Mutating a minibinder against an ArsR family regulator

The target was a putative transcriptional regulator of the ArsR family.

Target sequence: MVVDQLRRSLSDDETDRLFQALADATRRDIVARVTAGEYSVSGLAALYTMSFAAVQKHVAVLERASLVTKEKRGREQIVRGNHEGLQKARHLLDQLELIWRQRASRIADILAEDDERDLP

Starting binder sequence: MKKSKKELKEEFNTLSEEARESINEYIDEAEESDDPKAVVKAIGKMIDAMKEFDKKFEELLES

Predicted complex (target, then binder):
């Protein structure tokens, strides 16, 4: 409910793509690894005990959200963190915190008809 | 096992404060770091905390 409403409340496609990309724990781990160092798609597949195709699907979602870049080196696909996209993800943090605070405050108001509004 | 309005309010306030404390901690960690990995980690922890709050709040409303 709250998480679903947060996703629907995000105001632009870029922010929504960032949220969807990072809502999956495996994709978050992939981003962390490829930001610290370069990995081939086959290397990631071995690391997670996943098929090559399954890793490619995760990477595609991350690439659409601009969190990683993919580069051909010969026959291999090399995945790296995208610093510019990761800086934009900080903006997602700010938006999520704000929406969360607003929703929590509204629920508290509904539940506490006689109480003061001293929550954010 | 129907909860009173007072009990519902108290439990919501507890859930909300726990989530807020966790979220604030994760945001503070991300704000103090130049490392993009810290931002991704904070977002993940925040999303997980919001999912847990949503689950607990739905359970609270079903009472």

All structures and effects on binding described here came from computational prediction, and none from laboratory measurement.

In the first design, N24->D left the binder about as sticky toward the target as before, according to the prediction. N24, on the binder's first helix, had only grazed the target's E97 and R101. The aspartate put a negative charge near the negative E97, and binder V40 lost its contact with target V31. Neither change seemed to cost much, and the starting sequence remained the current lead.

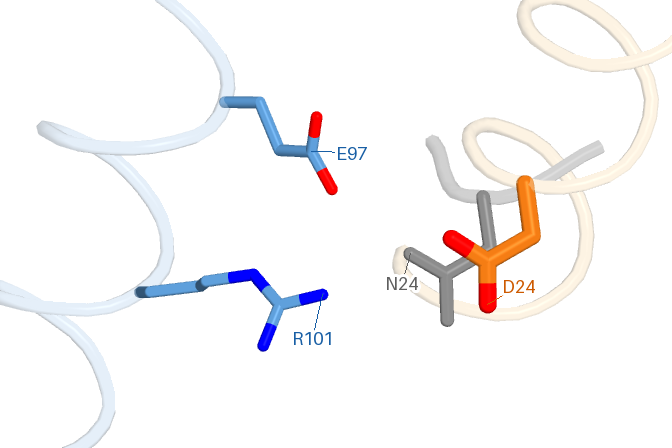
N24->D beside target E97 and R101, with the old side chain in gray, the new one in orange and target residues in blue. Dashes in these pictures mark polar contacts in a single prediction; the text follows the consensus of the predictions, so the two can differ.

Benchmarked against the current lead, the S33->T design ranked about equally for predicted binding. S33, in the loop between the binder's two helices, had brushed target R90, and the threonine made a backbone hydrogen bond to it. Such a bond does not require threonine's extra methyl group. Serine stayed.

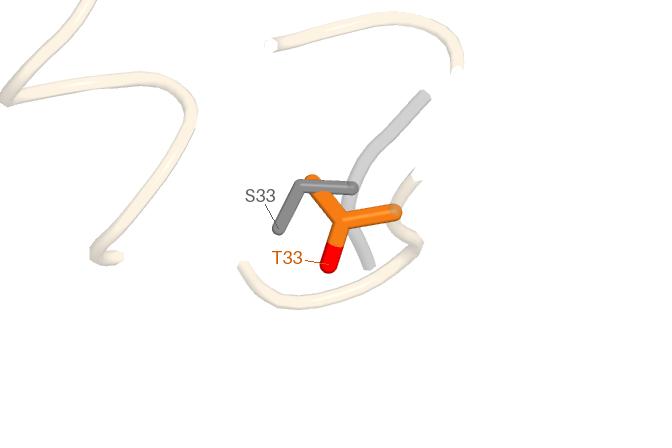
S33->T, with no target residue close enough to be drawn.

Scoring R20->Q suggested better binding to the target. The arginine on the first helix had made only glancing contact with target W100, whereas the glutamine formed a hydrogen bond to it. Glutamine's amide oxygen can accept a bond from the tryptophan ring's NH, which an arginine side chain cannot do, and that may explain the gain. This design became the current lead.

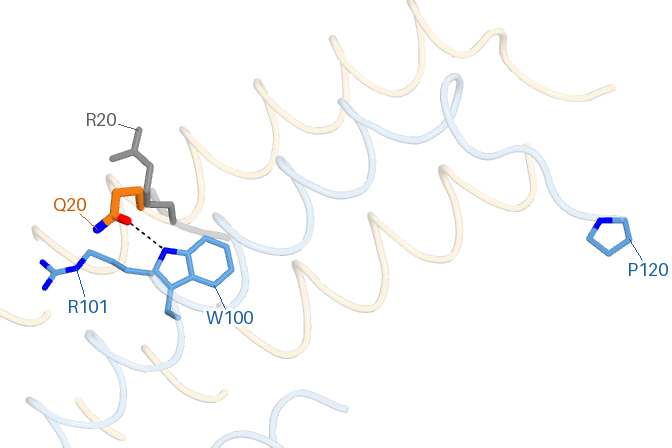
R20->Q with target W100, R101 and P120.

For I43->M, the predicted effect on binding was unfavorable. From the binder's second helix, I43 had nestled among target L22, A89, L92, L93 and L96. Methionine kept only L22, A89 and L93. Other contacts shifted both ways, including the loss of a salt bridge from binder D54 to target R103. This hydrophobic patch may prefer a compact, branched side chain to a long, flexible one, and isoleucine was retained.

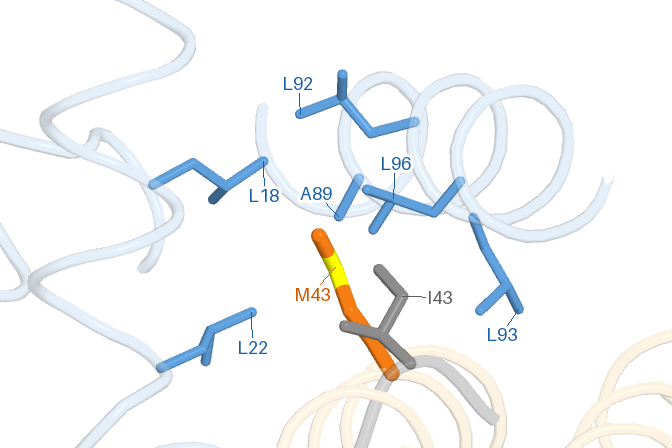
I43->M among target L18, L22, A89, L92, L93 and L96.

The K37->V design was predicted to bind more strongly than the current lead. Near the start of the second helix, the lysine had rested against target T35, and the valine touched both T35 and A32. A short nonpolar side chain plausibly suited the methyl groups of these small residues better than a long charged one did. The mutation was carried forward.

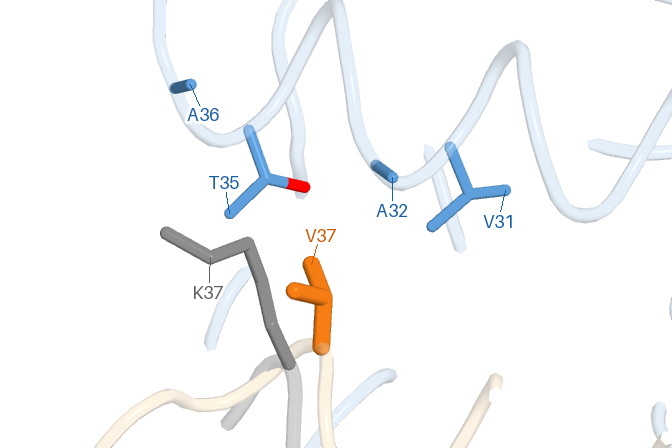
K37->V near target V31, A32, T35 and A36.

In the model, F53->L made the binder neither noticeably more nor less sticky. Both side chains lay against target W100 from the second helix, so leucine apparently could stand in for the ring. Elsewhere, binder K5 and K9 gained salt bridges to target D114, while some hydrophobic contacts disappeared, including binder L8 with target L111. The current lead kept its phenylalanine.

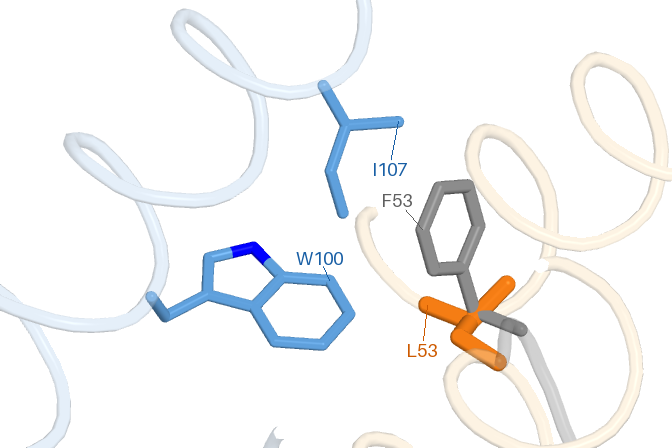
F53->L with target W100 and I107.

Compared with the current lead, V39->P ranked higher for predicted binding. Valine had touched target A89, R90 and L93, and proline kept the first two. Nearby, binder S33 gained a backbone hydrogen bond to target R90 and binder P36 met target H83, while farther off, binder Q20 bonded to target E97. Proline often fits the first turn of a helix, and here it may have steadied the junction of loop and second helix. It joined the current lead.

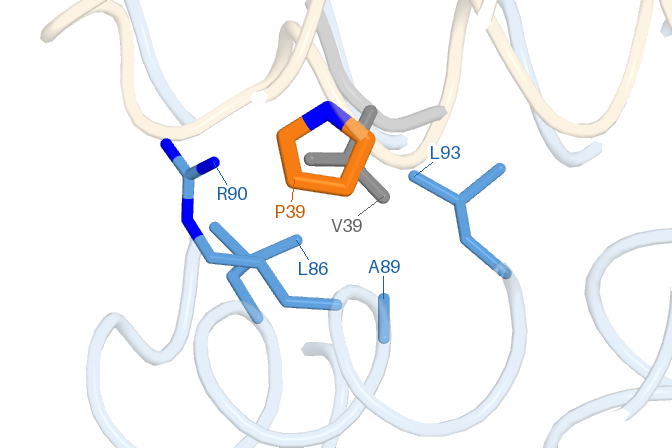
V39->P with target L86, A89, R90 and L93.

The prediction for F53->W pointed to better binding. Phenylalanine had contacted target W100 and I107, whereas tryptophan spread across W100, R103 and A104. Binder Q20 also traded its hydrogen bond to target W100 for a packing contact. Since the smaller leucine had made little difference, the benefit probably came from surface that only the larger double ring could cover. This design became the current lead.

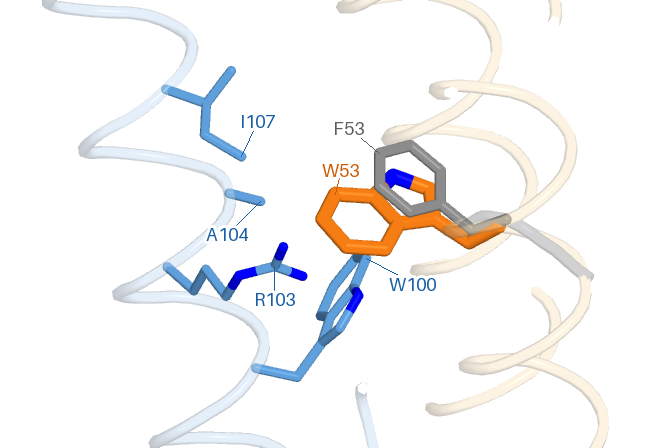
F53->W with target W100, R103, A104 and I107.

The computed effect of F12->Y was strongly unfavorable for binding. On the first helix, F12 had sat against target A104, I107, A108 and L111. Tyrosine kept the last three and made a hydrogen bond to the backbone of A104, so the contacts alone hardly explained so large a drop. Perhaps burying a hydroxyl in this nonpolar patch cost more than the bond returned. The mutation was dropped.

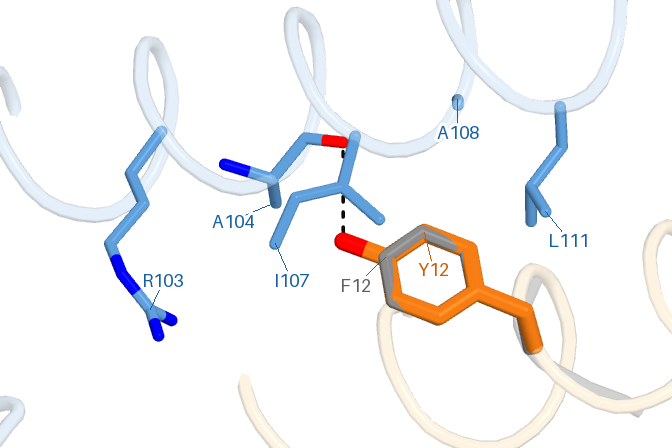
F12->Y among target R103, A104, I107, A108 and L111.

With E31->N, the binder was expected to hold the target about as strongly as the current lead did. The glutamate, late in the first helix, had been close to the similarly charged target D94. Asparagine removed that pairing and just skimmed target R90. Any repulsion had apparently been minor, and E31 stayed.

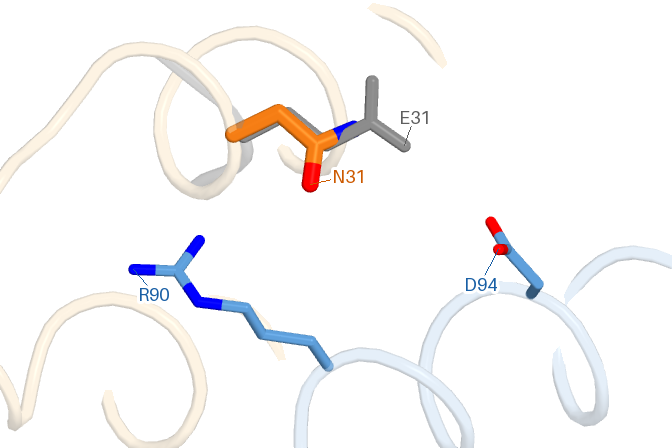
E31->N near target R90 and D94.

Q20->E rendered the modelled binder less sticky toward the target. Glutamine had made a hydrogen bond to target E97 while leaning on W100. Glutamate still touched W100 and gained a salt bridge to target R101, but the bond to E97 was gone. Neutral glutamine had now outranked both a positive and a negative residue here, possibly because its amide can both donate and accept hydrogen bonds. It was kept.

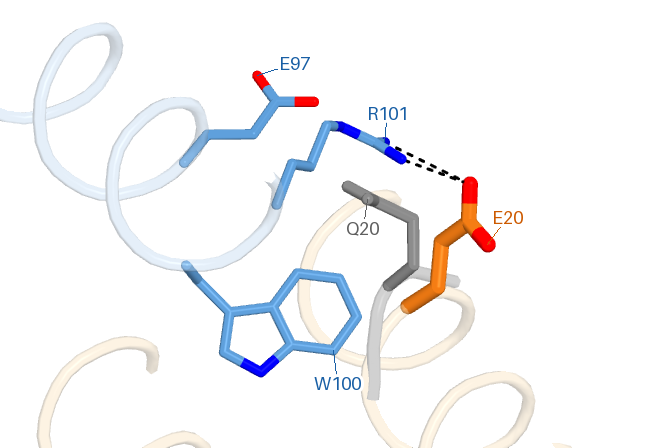
Q20->E with target E97, W100 and R101.

Set against the current lead, D35->I ranked far lower for predicted binding. This loop aspartate had scarcely reached target R90, and isoleucine made no consistent target contact, so direct interactions did not account for the result. Among several distant shifts, binder F12 lost target A104 and A108, and binder Q20 lost its bond to target E97. Aspartate often caps the start of a helix, so it may have helped hold the binder's shape. D35 remained.

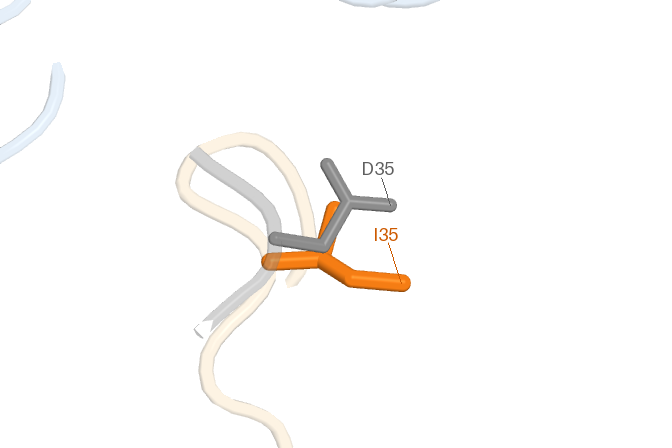
D35->I, with no target residue near enough to be shown.

Scoring K6->P suggested essentially unchanged binding. Lysine and proline alike made only fleeting contact with target D115, though binder K9 picked up target L111. The position lay near the beginning of the first helix and at the interface's edge, which may be why proline was tolerated. The mutation was not carried forward.

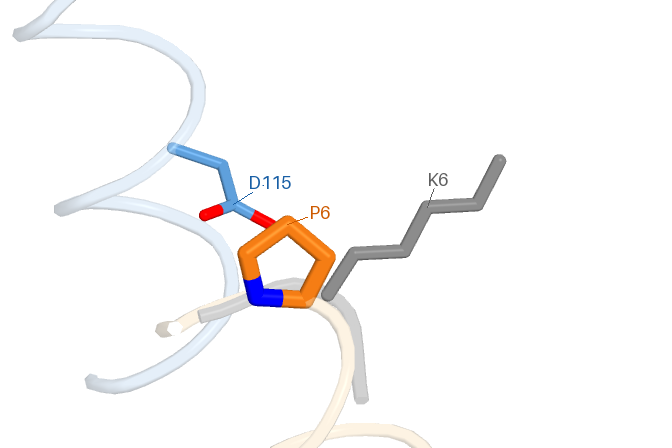
K6->P beside target D115.

I43->M was tried again, now alongside binder V37, P39 and W53, and its predicted effect was strongly unfavorable. This time methionine touched the same target residues as isoleucine, namely L22, A89, L92 and L93, so lost partners could not explain the drop. The repeated setback suggested that side chain shape mattered here as well as hydrophobicity. The current lead was unchanged.

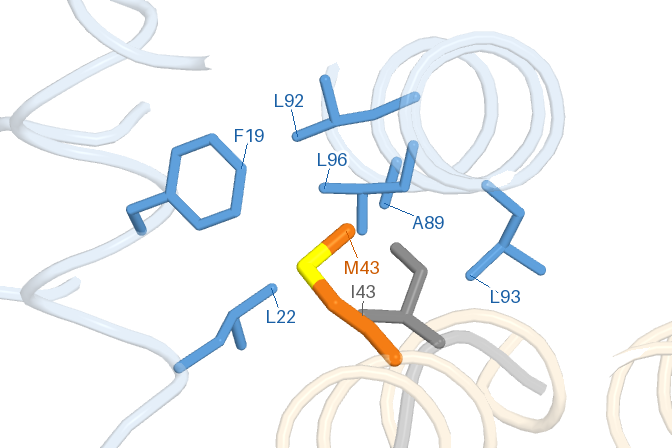
I43->M among target F19, L22, A89, L92, L93 and L96.

The I43->E design was predicted to bind far less strongly than the current lead. Glutamate kept target L22, L92 and L93 and exchanged A89 for L96. That put a charged group among leucines, where it probably gave up water without finding a polar partner. Isoleucine again stayed.

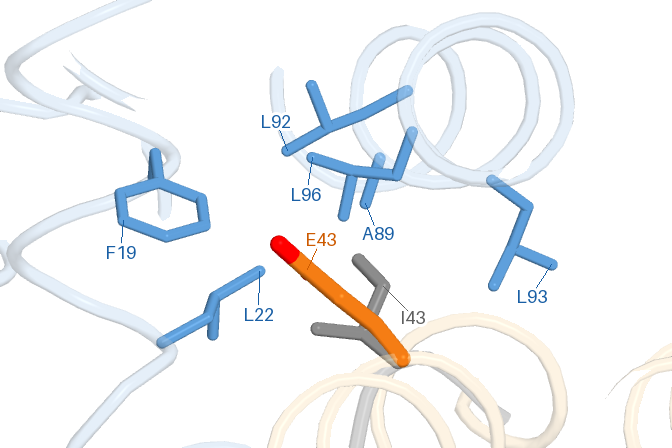
I43->E among target F19, L22, A89, L92, L93 and L96.

In the prediction, P39->N made the binder much less sticky. Asparagine preserved proline's contacts with target A89 and R90 and added a hydrogen bond to the backbone of target L86. However, other shifts included binder A30 losing its backbone bond to target R90, and binder F12 losing target A104. With proline favored over both valine and asparagine, this spot seemed to reward a rigid, nonpolar residue. The mutation was discarded.

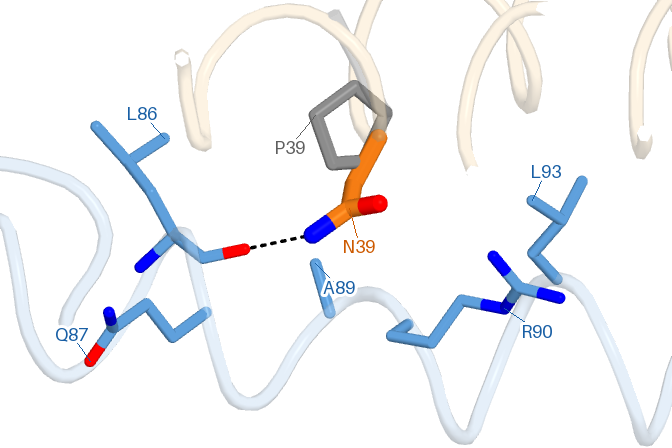
P39->N with target L86, Q87, A89, R90 and L93.

The best design overall combined R20->Q, K37->V, V39->P and F53->W, and it ranked far above the starting binder for predicted binding.

Final binder sequence: MKKSKKELKEEFNTLSEEAQESINEYIDEAEESDDPVAPVKAIGKMIDAMKEWDKKFEELLES

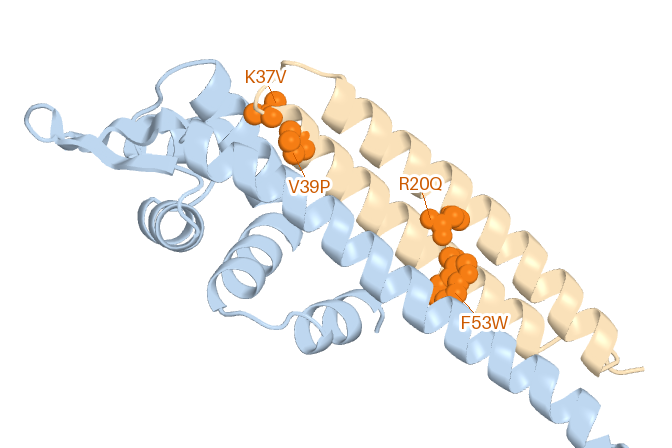
The whole final complex, with the target in pale blue, the binder in pale orange and the side chains that differ from the start as orange spheres.

Taken together, the predictions favored a long, mostly hydrophobic binder face laid against the target's helices. They preferred a branched isoleucine at binder position 43 for target L22, A89, L92 and L93, a phenylalanine at 12 for target A104, I107, A108 and L111, and a broad tryptophan at 53 for target W100, R103 and A104. Binder V40, M46, I47, M50 and F57 extended that face, although none of them was varied.

Around the binder's loop, the predictions favored aspartate at 35, a small nonpolar valine at 37 against target A32 and T35, and proline at 39 against target A89 and R90. At binder position 20, they preferred a neutral amide able to hydrogen bond with target E97 or W100. The mutations tried at binder positions 6, 24, 31 and 33 made little difference.

The binder changes to avoid, by the same predictions, were methionine or glutamate at 43, an added hydroxyl at 12, a charge at 20, isoleucine at 35 and asparagine at 39. A new polar contact was not enough on its own: binder Y12, E20 and N39 each made one, and each lowered predicted binding.